Client: The target is an antitoxin SocA-like Panacea domain-containing protein, with this sequence: MREIADMIIQRANQTDTPVTNLQLQKVMYFLLAFMTNGADGQYKERARRIFEEGNLQAWPYGPVDKATYEKYKKFKDKPIIDENIDVYNIEIDDTLRGWIDELLKINVFNLVRLSHTHDFWKKNEQNIRNGMRPNYSFEDLEGIV

The starting design is a 93-residue minibinder: SKANLTPEEREETKEEIVELKGQIKEAKEEIKKLKKQIKKAKALVEEWEKAGDDPEMLKRHKEMLEFLEGILLAAYIILTDAKARLAEAKAML

Predicted starting complex, target first:
Amino acid sequence: MREIADMIIQRANQTDTPVTNLQLQKVMYFLLAFMTNGADGQYKERARRIFEEGNLQAWPYGPVDKATYEKYKKFKDKPIIDENIDVYNIEIDDTLRGWIDELLKINVFNLVRLSHTHDFWKKNEQNIRNGMRPNYSFEDLEGIV
Amino acid sequence: SKANLTPEEREETKEEIVELKGQIKEAKEEIKKLKKQIKKAKALVEEWEKAGDDPEMLKRHKEMLEFLEGILLAAYIILTDAKARLAEAKAML
Repeated sequence: MREIADMIIQRANQTDTPVTNLQLQKVMYFLLAFMTNGADGQYKERARRIFEEGNLQAWPYGPVDKATYEKYKKFKDKPIIDENIDVYNIEIDDTLRGWIDELLKINVFNLVRLSHTHDFWKKNEQNIRNGMRPNYSFEDLEGIV
Repeated sequence: SKANLTPEEREETKEEIVELKGQIKEAKEEIKKLKKQIKKAKALVEEWEKAGDDPEMLKRHKEMLEFLEGILLAAYIILTDAKARLAEAKAML
């Protein structure tokens, strides 16, 4: 999940588009979903590796990768500042850039609301409200976009 | 029932009404912006269909358009829920 967070932040820096931690977590989830399901599966193997290196959990405000959330929680509701991301280019092509750019234009609470309609979050809604944070599987990302 | 609110609960309900009115206004503004974004995405799909020279690119733009239409539905759900909560809060006073 660190790789996909770095892609999003680097692109946000390049386009001078501020991103918050909440927004980062939602855009990570949907970018991973597009990589899993879109472009005839061209990015699915990369998405699987990114997912497996992370800890994607269902939280009250939707999906969260624990490690990247904790890394950026110091910014609270303010834009993330991480100039270390710009030290080297991350491998992204026009398709990944296009997905990131469109996702960053979407109001974060619309992304949250859509994520709540996905089967895994919806099936676990009561448990999440009771303080549980169940882990997604990679298969839970199939067919959501 | 309306008669069962404490003075503190009544003040909290009035504060919630103000907040819900603000949320409704913001949700309407976001829906308006999203409709403009969808209009542009539809135009882009039409341009790629007319050109007819890159089926993969057309498919990617169609995928994004469908996603944005799902986001619009989510935005309407947020608006509808806020309106229902506002009506319920007003009825408690």

Where does it sit?

Consultant: Its second helix lies across a mostly helical site. Target Phe30, Phe34, Leu103, Ile106, Leu111 and Leu114 form a hydrophobic centre, with target Asp40 toward one end and Arg113 toward the other. The binder's first helix reaches target Glu102 and Asn107. All structures and outcomes here are computed predictions, so real binding may differ.

Client: What does Arg60→Glu do in the binder's second helix?

Consultant: Arg60 rests against target Thr95 and hydrogen bonds to it. The variant is predicted to bind far more weakly than the start, with no reliable placement. Glutamate probably cannot keep that bond, and it brings negative charge near an acidic part of the target.

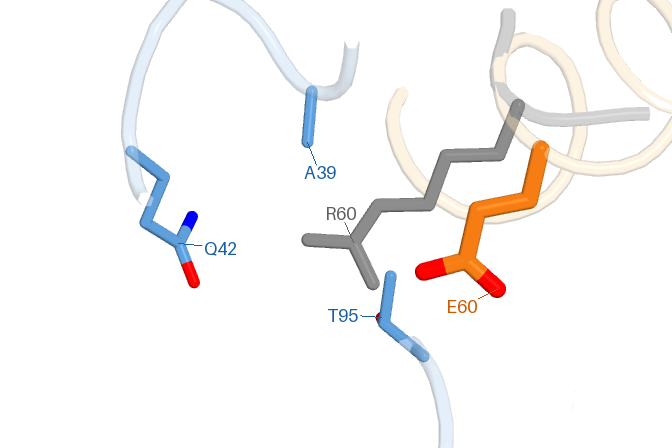
Arg60→Glu overlaid on the earlier pose, with the old side chain gray, the new one orange, and target Ala39, Gln42 and Thr95 blue. Only one of the repeated predictions is pictured each time, with dashes for its possible hydrogen bonds; a bond that most other predictions lack is treated as absent in the text.

Client: And Met64→Ser, one turn along?

Consultant: Met64 lies against target Phe34, Trp99 and Glu102. With serine, the design is predicted to bind much more weakly, and its position becomes uncertain. A short polar side chain would likely leave those aromatic rings uncovered.

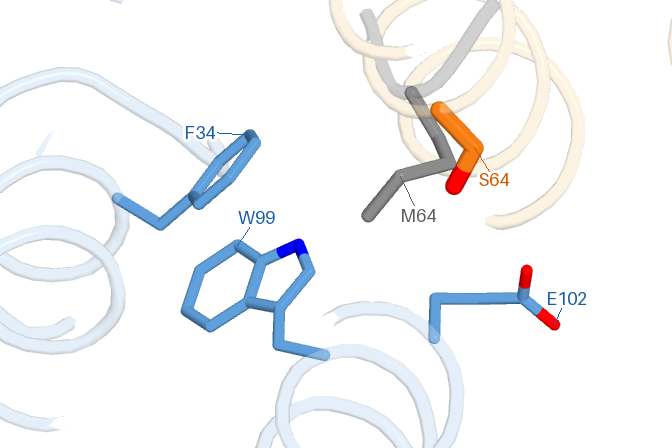
Met64→Ser overlaid on the earlier pose, near target Phe34, Trp99 and Glu102.

Client: How about Ile71→Met?

Consultant: Ile71 nestles among target Ile106, Asn110, Leu111 and Leu114. Far weaker binding is predicted, without a dependable complex. Methionine is also hydrophobic, so isoleucine's compact, branched shape may be what matters.

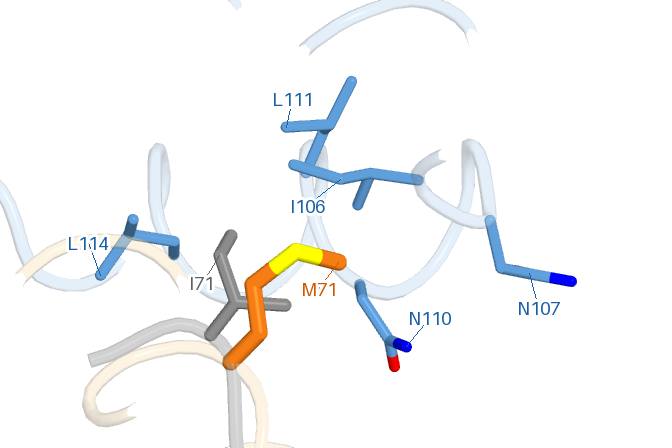
Ile71→Met overlaid on the earlier pose, among target Ile106, Asn110, Leu111 and Leu114.

Client: What happens with Lys59→Leu?

Consultant: Lys59 forms a salt bridge with Asp40 in a target loop. This variant is predicted to bind far more weakly and has no clear docking position. Leucine cannot pair with the aspartate and presumably suits this polar edge poorly.

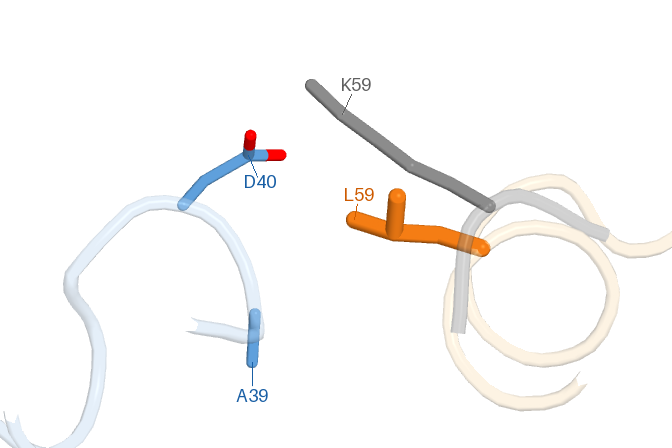
Lys59→Leu overlaid on the earlier pose, beside target Ala39 and Asp40.

Client: And Ile77→Asp, toward the other end of that helix?

Consultant: Ile77 leans on target Arg113. The variant is predicted to bind far more tightly and becomes the best design so far. Asp77 still touches that arginine, binder Asp81 gains a salt bridge to it, and binder Glu56 hydrogen bonds to target Gln42. An acidic patch likely complements the arginine better than a hydrocarbon does.

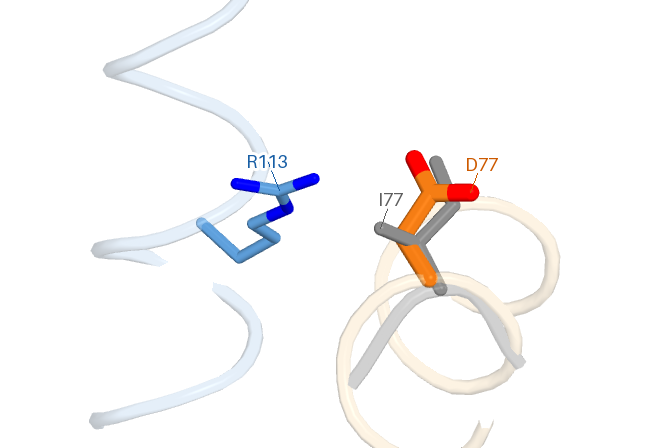
Ile77→Asp beside target Arg113.

Client: With Asp77 carried forward, what does Phe67→Leu do?

Consultant: Phe67 reaches target Phe30, Phe34, Leu103, Ile106, Leu114 and Val145. With leucine, the design is predicted to bind much more weakly. Leu67 retains only target Phe30, Phe34 and Leu114, suggesting that it underfills the pocket. Elsewhere, binder Gln37 loses its hydrogen bond to target Glu102, and binder Glu56 comes near the like-charged target Asp40.

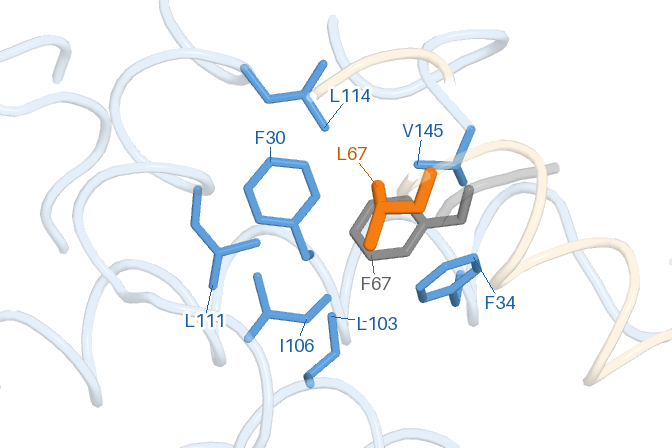
Phe67→Leu among target Phe30, Phe34, Leu103, Ile106, Leu114 and Val145.

Client: What about Ala74→Arg?

Consultant: Ala74 sits against target Arg113 and Leu114. The prediction is much weaker binding. Arg74 trades those contacts for target Thr117, while binder Ile71 loses target Leu111 and binder Lys59 loses its salt bridge. The long side chain probably disturbs how the helix is seated.

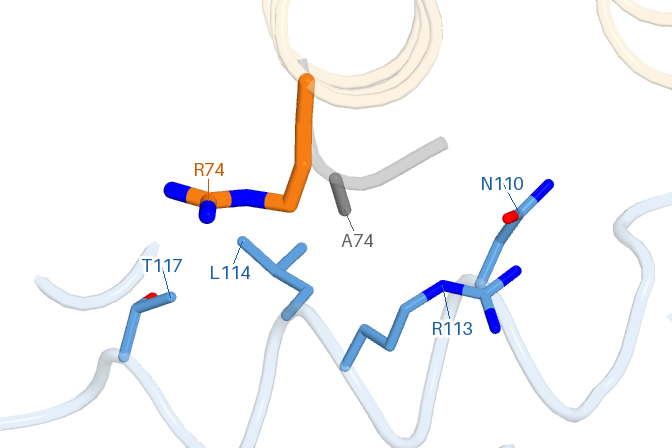
Ala74→Arg near target Asn110, Arg113, Leu114 and Thr117.

Client: And the opposite charge, Ala74→Glu?

Consultant: It replaces the same methyl group beside target Arg113 and Leu114. This variant too is predicted to bind far more weakly, with no trustworthy pose. Since both charges fare badly, limited room is the likelier explanation.

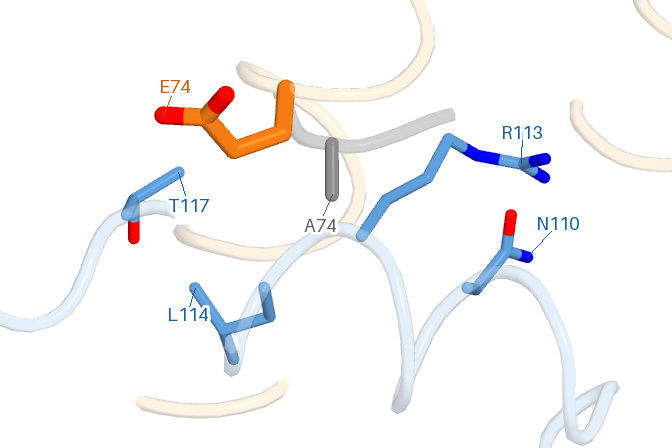
Ala74→Glu near target Asn110, Arg113, Leu114 and Thr117.

Client: What does Ala75→His do next door?

Consultant: Ala75 only grazes target Asn110. Histidine is predicted to weaken binding greatly, leaving the arrangement unresolved. So slight a contact does not explain the loss, though the ring may crowd the interface.

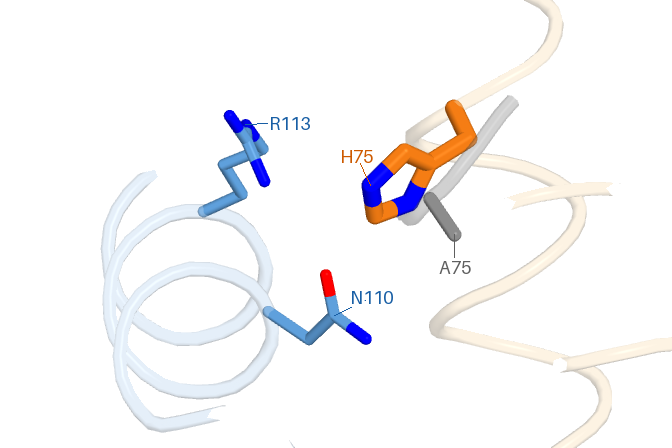
Ala75→His beside target Asn110 and Arg113.

Client: How does Glu63→Lys fare?

Consultant: Glu63 touches target Gly38 and hydrogen bonds to the backbone of target Ala39. The variant is predicted to bind more tightly, making it the best design so far. Lys63 hydrogen bonds instead to the backbone of target Val145, the end of the chain shown, where a positive charge may be welcome. The gain comes despite losing the binder's Lys59 salt bridge, Glu56 hydrogen bond and Phe67 contact with target Val145.

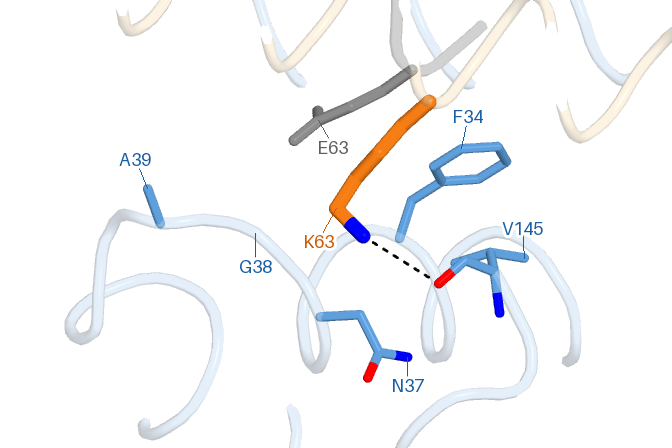
Glu63→Lys with target Phe34, Gly38, Ala39 and Val145.

Client: Keeping Lys63 and Asp77, what about Met64→Tyr?

Consultant: In this design Met64 contacts target Phe34 and Glu102. The tyrosine variant is predicted to bind more weakly. Tyr64 touches and hydrogen bonds to target Glu102 but leaves Phe34, and binder Arg60 no longer rests against target Thr95. The added bond apparently does not repay the lost hydrophobic packing.

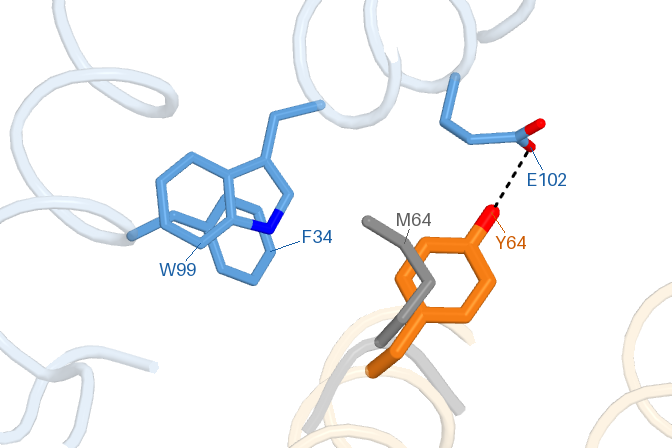
Met64→Tyr near target Phe34, Trp99 and Glu102.

Client: What does Glu30→Leu do in the binder's first helix?

Consultant: Glu30 lies against target Asn107. Binding is predicted to be far weaker, and the binder has no well-defined position. Leucine offers no hydrogen bonding partner to the nearby target asparagines, which may be the difficulty.

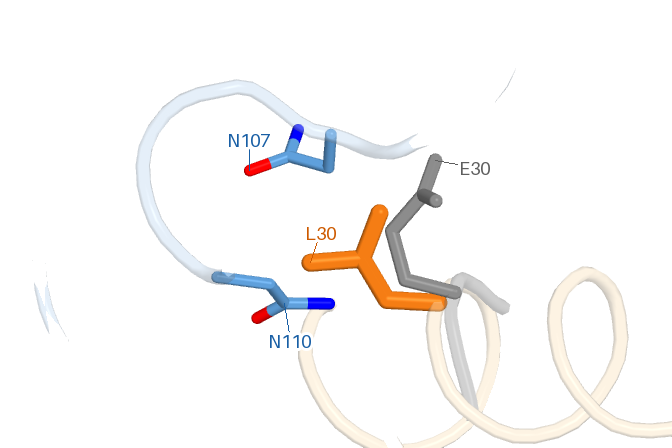
Glu30→Leu beside target Asn107 and Asn110.

Client: And Phe67→Tyr?

Consultant: Phe67 is now surrounded by target Phe30, Phe34, Leu103, Ile106 and Leu114. With the added hydroxyl, the design is predicted to bind far more weakly and cannot be placed reliably. Burying a polar group in a snug, oily pocket is probably costly.

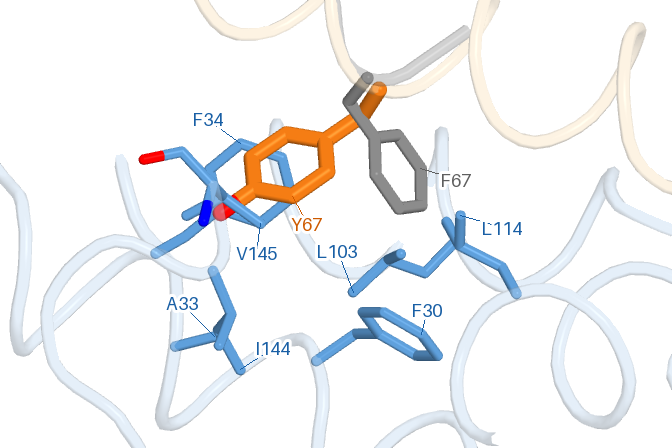
Phe67→Tyr overlaid on the earlier pose, among target Phe30, Ala33, Phe34, Leu103, Leu114, Ile144 and Val145.

Client: What happens with Asp77→Trp?

Consultant: Here Asp77 just brushes target Arg113. Weaker binding is predicted for the variant. Trp77 lies against the arginine, but binder Asp81 loses its salt bridge to it. This suggests that charge pairing is worth more here than a broad contact surface.

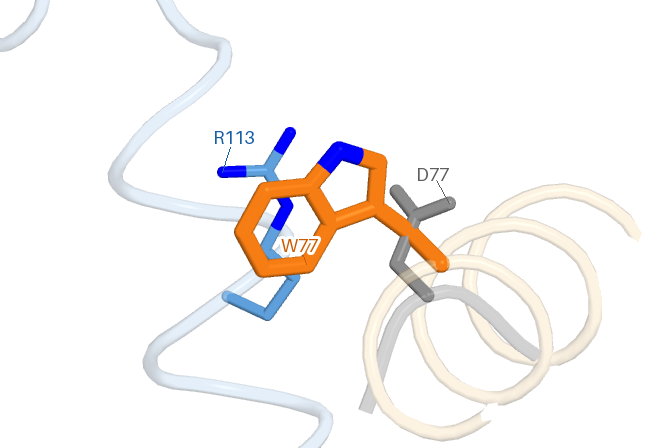
Asp77→Trp beside target Arg113.

Client: How about Phe67→Val?

Consultant: That removes the ring from the pocket lined by target Phe30, Phe34 and their aliphatic neighbours. The variant is predicted to bind much more weakly, with no convincing complex. Valine is even shorter than leucine and less suited to a helix, so it likely leaves the pocket largely empty.

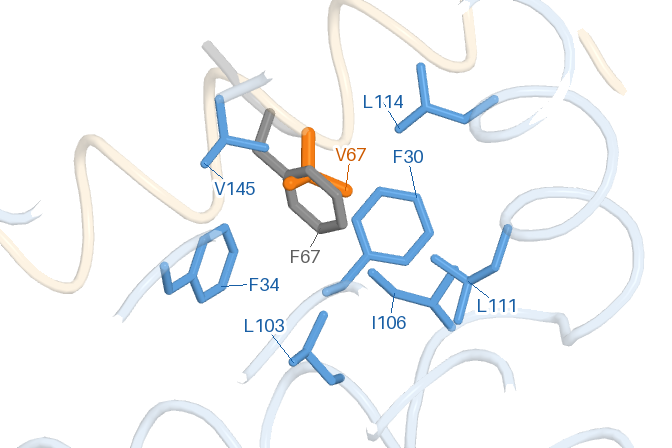
Phe67→Val among target Phe30, Phe34, Leu103, Ile106 and Leu114.

Client: And Ile71→Trp?

Consultant: Ile71 still fits between target Ile106, Asn110, Leu111 and Leu114. With tryptophan, predicted binding is far weaker and the docking is uncertain. The double ring is probably too large for that space.

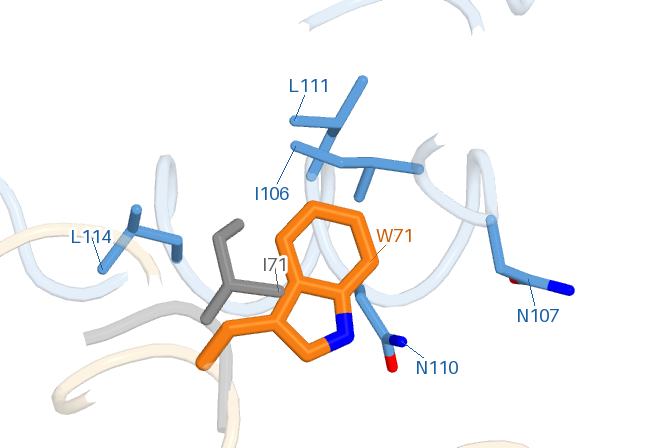
Ile71→Trp overlaid on the earlier pose, among target Ile106, Asn110, Leu111 and Leu114.

Client: What about Ile71→His?

Consultant: The same largely hydrophobic contacts are involved. This variant is also predicted to bind far more weakly, without a credible pose. A flat, polar ring seems to match neither the shape nor the chemistry of the site.

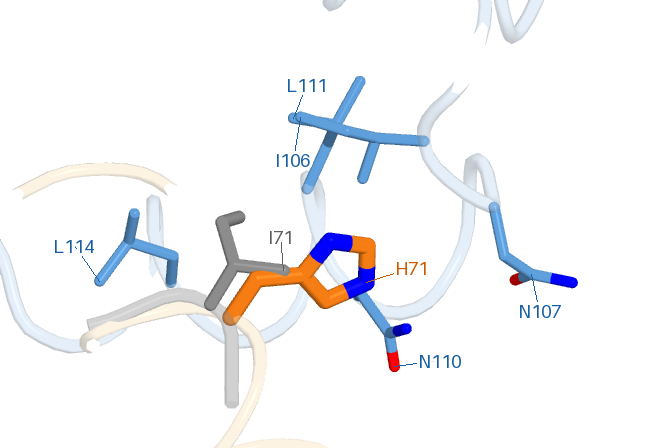
Ile71→His overlaid on the earlier pose, among target Ile106, Asn110, Leu111 and Leu114.

Client: What does Glu30→Ser do?

Consultant: Binder Glu30 rests on target Asn107. The serine variant is predicted to bind more tightly, so the substitution is kept. Ser30 preserves that contact and hydrogen bonds to target Asn110. Binder Glu26 gains a hydrogen bond to target Asn107, binder Gln37 gains one to the backbone of target Glu102, and binder Lys63 meets target Phe34. A small polar residue may let the first helix settle closer.

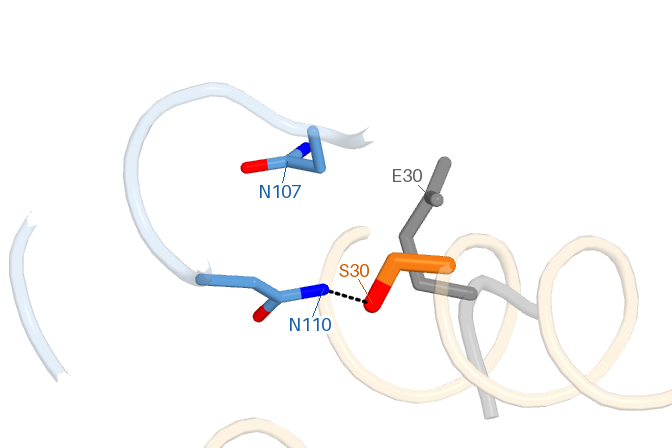
Glu30→Ser beside target Asn107 and Asn110.

Client: Which design ranks highest overall?

Consultant: The one combining Glu30→Ser, Glu63→Lys and Ile77→Asp. It is predicted to bind far more tightly than the start, with a confidently modelled interface. Its sequence is: SKANLTPEEREETKEEIVELKGQIKEAKESIKKLKKQIKKAKALVEEWEKAGDDPEMLKRHKKMLEFLEGILLAAYDILTDAKARLAEAKAML

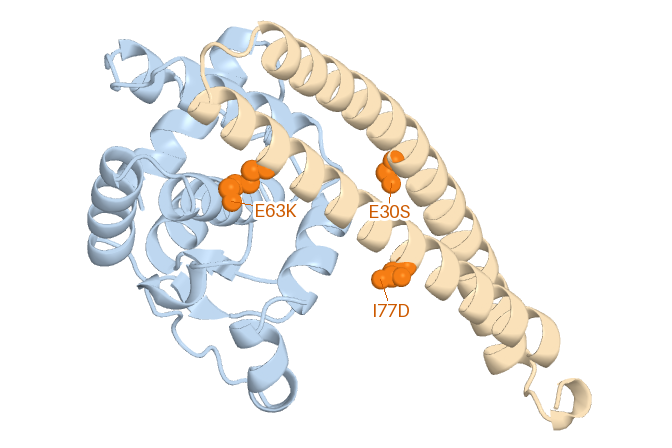
The final complex, with the target pale blue, the binder pale orange and the side chains that differ from the start as orange spheres.

Client: So what does this target want from a binder?

Consultant: The predictions favor a closely fitted hydrophobic centre on the binder's second helix. Phe67 fills the main pocket, Ile71 supplies a branched side chain beside it, and Met64 covers target Phe34 and Trp99, with binder Leu68 and Ile78 extending the packing. Binder positions 74 and 75 do best as alanine among the residues compared.

Around that centre, they favor complementary polar groups. At one end of the final model, binder Arg60 pairs with target Asp40 and hydrogen bonds to target Thr95, while binder Lys63 reaches the backbone of target Val145. At the other, acidic residues suit target Arg113, which now forms a salt bridge with binder Asp77. On the first helix, a small polar Ser30 joins Glu26 and Gln37 in hydrogen bonding to the target's rim.

They disfavor resizing or adding polarity to binder positions 64, 67 and 71, bulk at 74 and 75, negative charge at 60, and hydrophobic side chains at 30, 59 and 77.